The target is holo-[acyl-carrier-protein] synthase from Bacteroidota: MIIGIGCDIVDHKISESLEWDSKPHTINRILSDEEMMLYDSHKTLNFIAGRFAAKEAILKCLGTGMQDGISLRQIQILKSEDGNPIVQLMGQAKQISDNMGVDAWHLSISHCASYSIAFAIAEKK

The starting nanobody, numbered sequentially along its chain, is: QVQLQESGGGLVQAGGSLRLSCAVSGITFRGKTYYWYRQAPGKQRELVAIIENDDSISYADSAKGRFTISRDNTKNTVYLQMDNLKPEDTAVYYCNAMRRNGEYWGQGTQVTVSS

All structures and effects here are computational, with each outcome decided by prediction rather than by an assay.

## Candidate 1: position 99

The first mutation is R to H at position 99, in CDR3, where the arginine forms a salt bridge with target E81. The variant is predicted to behave as a compromised binder. Histidine still rests against E81 but loses the bridge, probably because it is shorter and mostly uncharged.

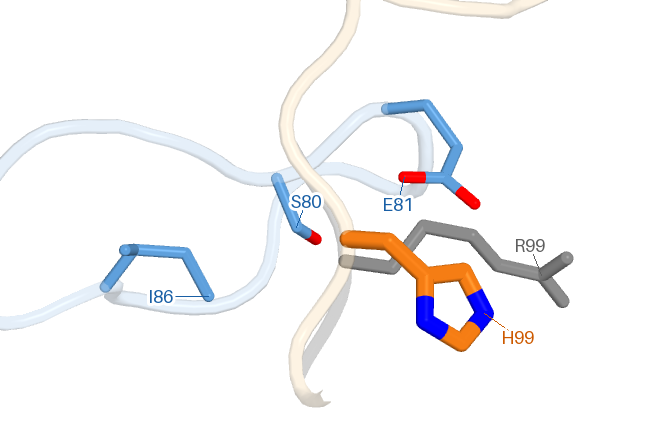
R to H at position 99, with the old side chain gray, the new one orange, and target S80, E81 and I86 blue. Dashes in these pictures mark polar contacts in a single prediction; a bond that most other predictions lack is treated as absent in the text.

## Candidate 2: position 50

Binder I50, in CDR2, packs against M37 and L38 on a target helix. With I to S at position 50, the target is expected to find the nanobody a looser partner. Serine hardly reaches either residue, and two hydrogen bonds vanish elsewhere. This greasy patch seems to need nonpolar bulk.

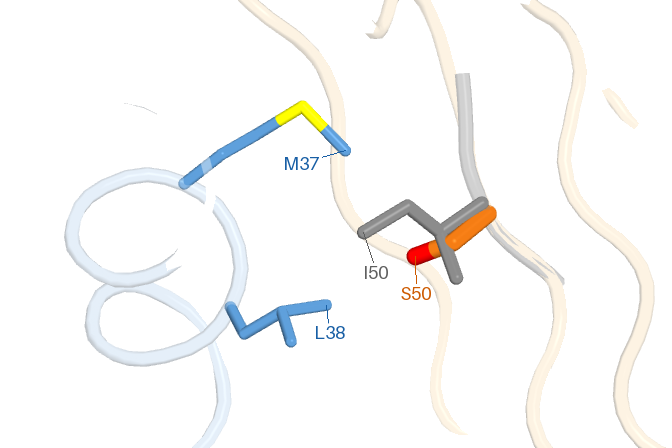
I to S at position 50, beside target M37 and L38.

## Candidate 3: position 50

I to K at position 50 replaces the same contact with target M37 and L38. The prediction puts this candidate far behind the parent sequence. No reliable binding arrangement emerges, plausibly because burying a charge against hydrophobic side chains is costly.

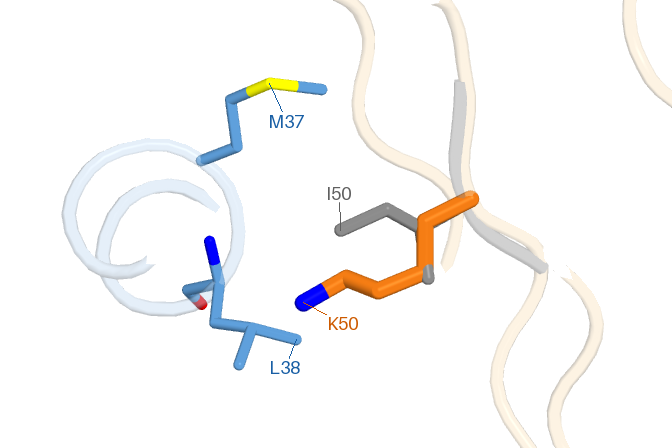
I to K at position 50, overlaid on the parent's pose near target M37 and L38.

## Candidate 4: position 33

Binder T33, in CDR1, lies against target E81, and their backbones share a hydrogen bond. T to S at position 33 gives a severely compromised binder in the model. The complex cannot be placed with confidence. Serine keeps the hydroxyl, so the missing methyl group may matter for packing or backbone shape.

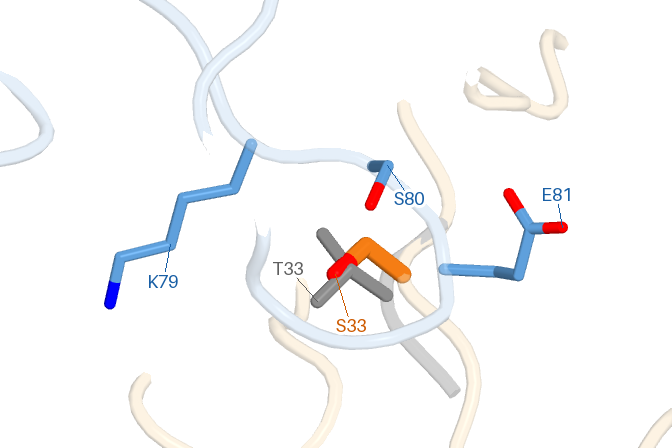
T to S at position 33, near target K79, S80 and E81.

## Candidate 5: position 58

Binder S58, in CDR2, sits against target M37 and hydrogen-bonds to its backbone and to target S41. With S to L at position 58, the target is predicted to find a much looser partner. The pose becomes uncertain, perhaps because a bulky, branched side chain cannot fit so near the helix.

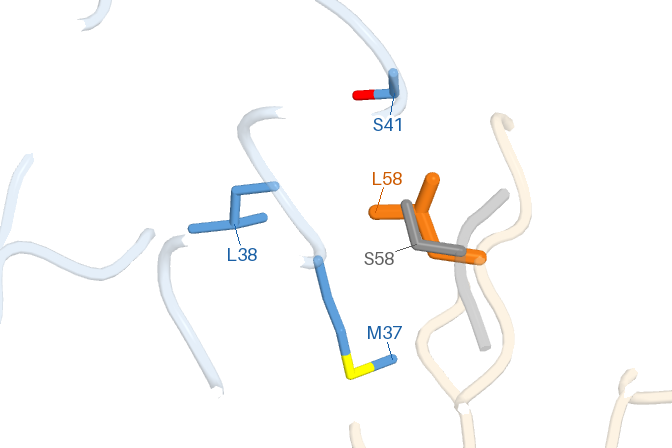
S to L at position 58, near target M37, L38 and S41.

## Candidate 6: position 54

D to P at position 54 alters a CDR2 residue that only grazes target H42. If tested, it is expected to finish far behind the parent sequence. No dependable pose is found. So faint a contact explains little, but proline restricts the backbone and may distort the loop.

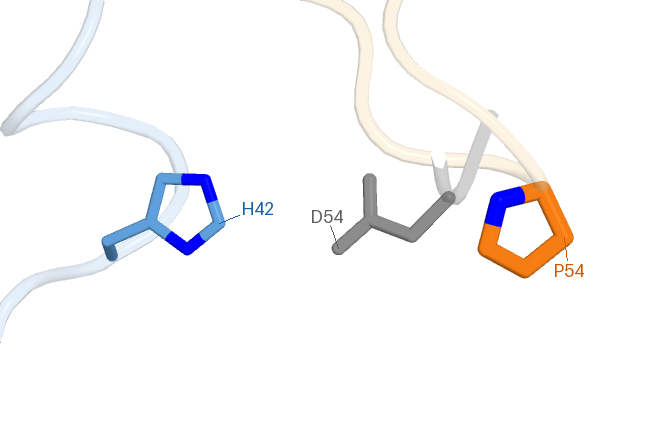
D to P at position 54, beside target H42.

## Candidate 7: position 52

Binder E52, in CDR2, touches target L38, hydrogen-bonds to target H42 and forms a salt bridge with target K79. E to Y at position 52 yields a weaker predicted binder. Tyrosine packs against L38 and K79 but keeps neither polar link, and binder N53 trades its bond to K79 for one to the target D82 backbone. Aromatic packing apparently cannot replace the carboxylate.

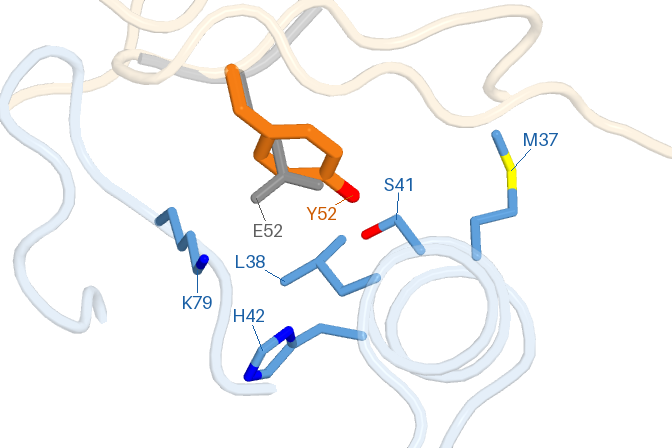
E to Y at position 52, among target M37, L38, S41, H42 and K79.

## Candidate 8: position 32

Binder K32, in CDR1, leans on target E81 and pairs with target D82 in a salt bridge. After K to H at position 32, the target should see a far looser partner, by prediction. No convincing complex forms. Lost charge is one possible cause, and a rigid ring fitting poorly beside the target loop is another.

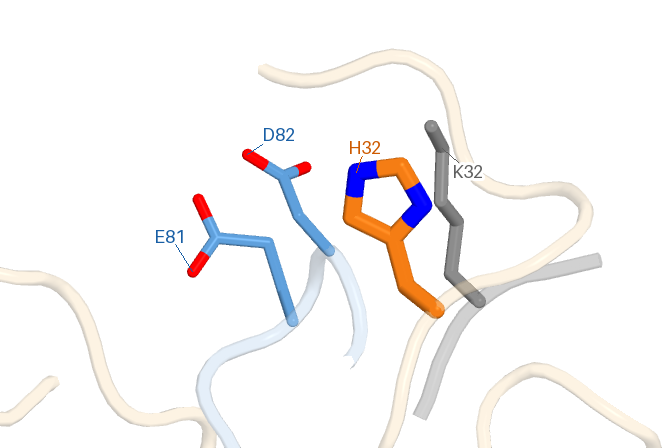
K to H at position 32, beside target E81 and D82.

## Candidate 9: position 27

I to F at position 27 enlarges a CDR1 residue that just brushes target E81. This candidate is computed to come out about level with the parent sequence, and is not kept. The ring now packs against E81, but covering a charged residue at the rim seems to add little.

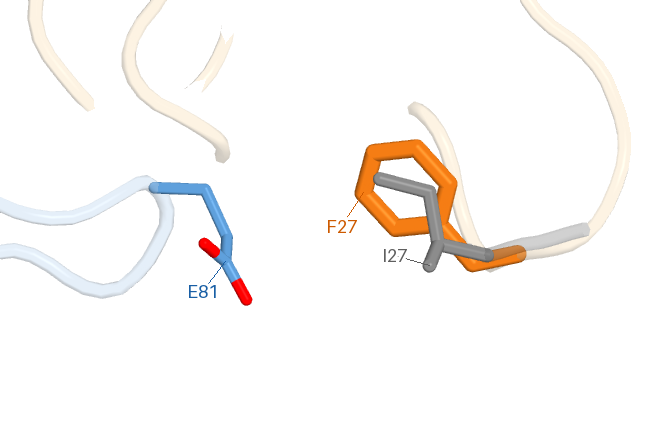
I to F at position 27, beside target E81.

## Candidate 10: position 33

T to V at position 33 swaps a hydroxyl for a methyl in the residue lying against target E81. The variant is modelled as an improved binder and becomes the parent sequence. Valine retains the backbone hydrogen bond and packs along target K79, S80 and E81. Nearby, binder E52 gains a bond to target S41, while binder N53 and I57 each lose one. Together with the serine result, this suggests that branched, nonpolar bulk matters more here than a hydroxyl.

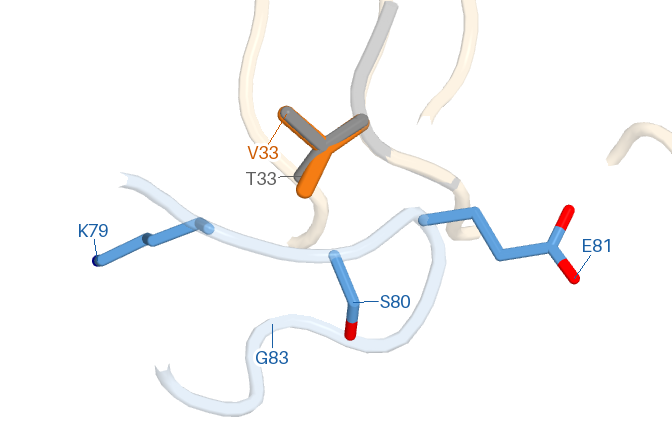
T to V at position 33, near target K79, S80, E81 and G83.

## Candidate 11: position 59

Binder Y59, in CDR2, makes only glancing contact with target M37. With Y to W at position 59, the target is expected to find a looser partner. Tryptophan gets no better hold on M37, and the salt bridge from binder framework K64 to target D40 disappears, which may account for the decline.

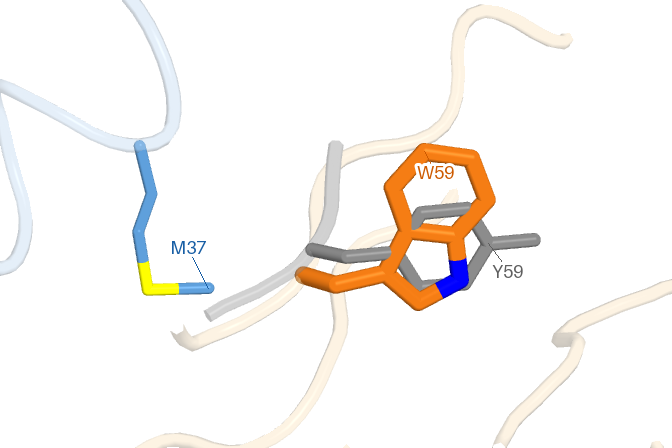
Y to W at position 59, beside target M37.

## Candidate 12: position 58

S to R at position 58 lengthens the residue bonded to target S41 and the M37 backbone. The prediction places it behind the parent sequence. Arginine preserves both bonds and adds packing against S41, but binder E52 loses its contacts with target L38, S41 and H42. The long side chain seems to fit at its neighbor's expense.

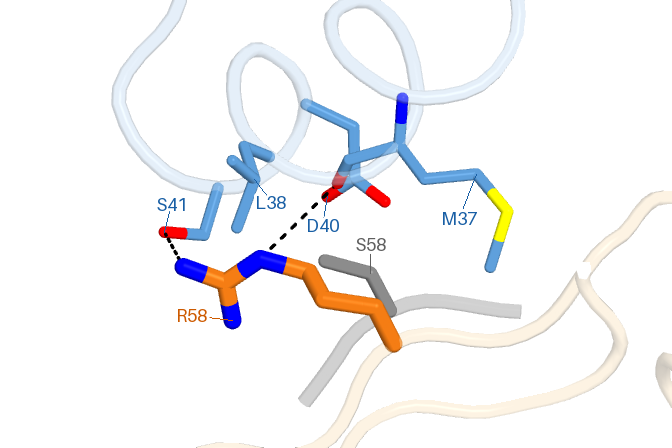
S to R at position 58, near target M37, L38, D40 and S41.

## Candidate 13: position 98

Binder M98, in CDR3, packs against target L78 and shares a backbone hydrogen bond with target E81. M to K at position 98 produces a stronger predicted binder, and the mutation is carried forward. Lysine keeps both contacts and reaches target I86, while binder N101 meets target A104. Its hydrocarbon stem probably supplies the packing, leaving the charged tip access to water.

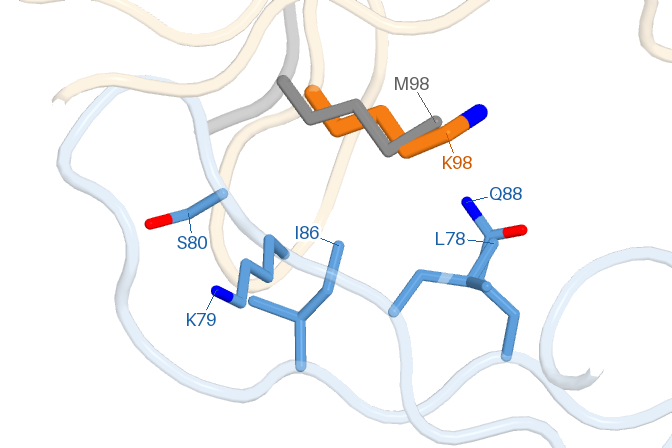
M to K at position 98, near target L78, K79, S80, I86 and Q88.

## Candidate 14: position 58

S to T at position 58 adds a methyl group to the serine facing target M37 and S41. The target is predicted to find this a looser partner. Threonine makes the same contacts, yet binder K64 loses its salt bridge to target D40. Even a little extra bulk may nudge the binder off the helix.

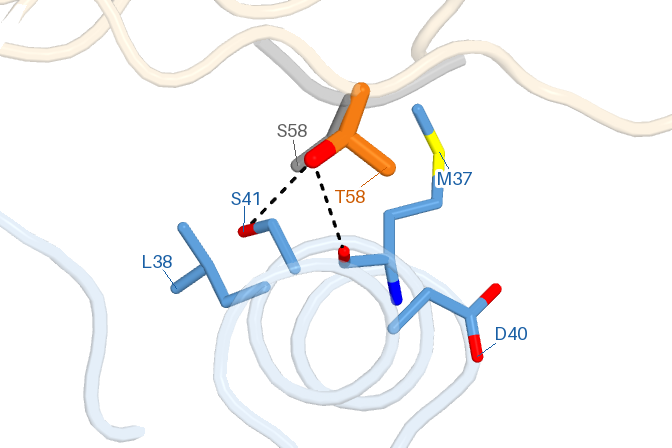
S to T at position 58, near target M37, L38, D40 and S41.

## Candidate 15: position 58

S to G at position 58 removes that serine's side chain altogether. It is expected to finish roughly level with the parent sequence, which keeps serine. Glycine scarcely touches target M37 and makes neither hydrogen bond. Since all three larger replacements fare worse, smallness appears to count for more than those bonds.

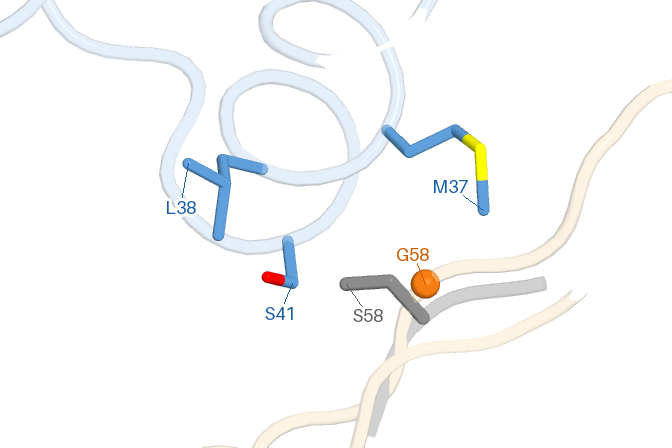
S to G at position 58, near target M37, L38 and S41.

## Candidate 16: position 32

K to G at position 32 strips away the side chain that touches target E81 and bridges to target D82. The variant is predicted to be an improved binder and becomes the parent sequence. Glycine itself contributes little contact, but binder G31 now bonds backbone to backbone with D82, and binder N53 packs against D82 and bonds to the target G83 backbone. Binder V33 and K98 give up their backbone bonds to E81. Flexibility probably lets CDR1 settle differently on the target loop, so histidine's earlier setback may reflect shape more than charge.

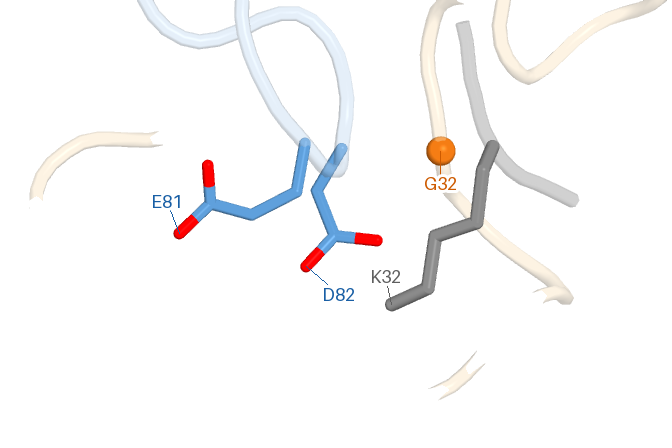
K to G at position 32, beside target E81 and D82.

## Candidate 17: position 35

Y to F at position 35, in CDR1, deletes the hydroxyl that bonds to the backbone of target K79. In the model, the target finds this a far looser partner, and tyrosine stays. The binder shifts, with phenylalanine against target E34 and L78. Binder G31 loses its bond to target D82, and binder V33 leaves target K79 and S80. The hydroxyl likely holds the interface in register.

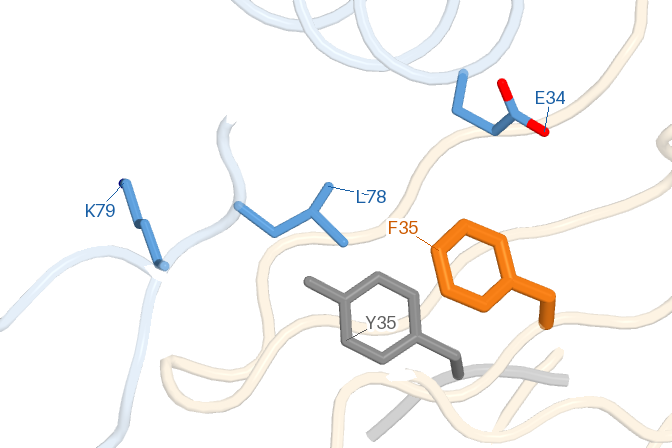
Y to F at position 35, near target E34, L78 and K79.

## What the target wants

The best design combines T to V at position 33, M to K at position 98 and K to G at position 32. It is predicted to bind far better than the starting nanobody, with a confidently modelled interface.

Its sequence is: QVQLQESGGGLVQAGGSLRLSCAVSGITFRGGVYYWYRQAPGKQRELVAIIENDDSISYADSAKGRFTISRDNTKNTVYLQMDNLKPEDTAVYYCNAKRRNGEYWGQGTQVTVSS

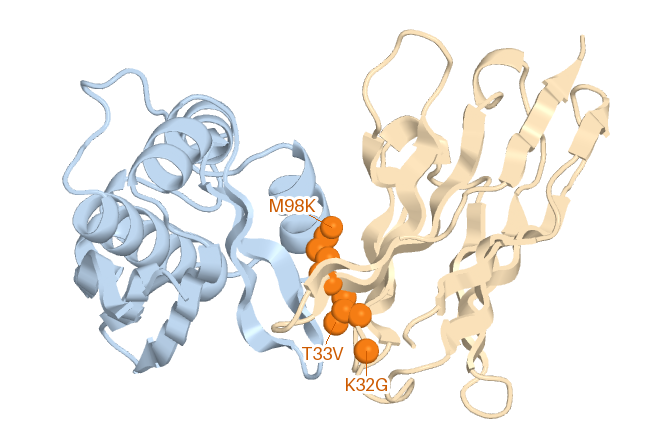
The final complex, with the target pale blue, the binder pale orange and the side chains that differ from the start as orange spheres.

Along the target's stretch from L78 to Q88, the predictions favor close packing and hydrogen bonds to the backbone. In the binder, that means tyrosine with its hydroxyl at 35, branched nonpolar valine at 33, flexible glycine at 32 and lysine at 98. Arginine is preferred to histidine at 99, although in the final complex binder R100 supplies the salt bridge to target E81.

On the helical side, they favor hydrophobic isoleucine at binder position 50 against target M37 and L38, glutamate at 52 between target H42 and K79, and serine or glycine at 58. Binder Y37, L47, A60 and K64 add framework contacts with target E34, M37 and D40, though none is mutated here.

The predictions discourage polar or charged residues at binder position 50, anything larger than serine at 58, and loss of the hydroxyl at 35. They also weigh against histidine at 32, serine at 33, tyrosine at 52, proline at 54 and tryptophan at 59.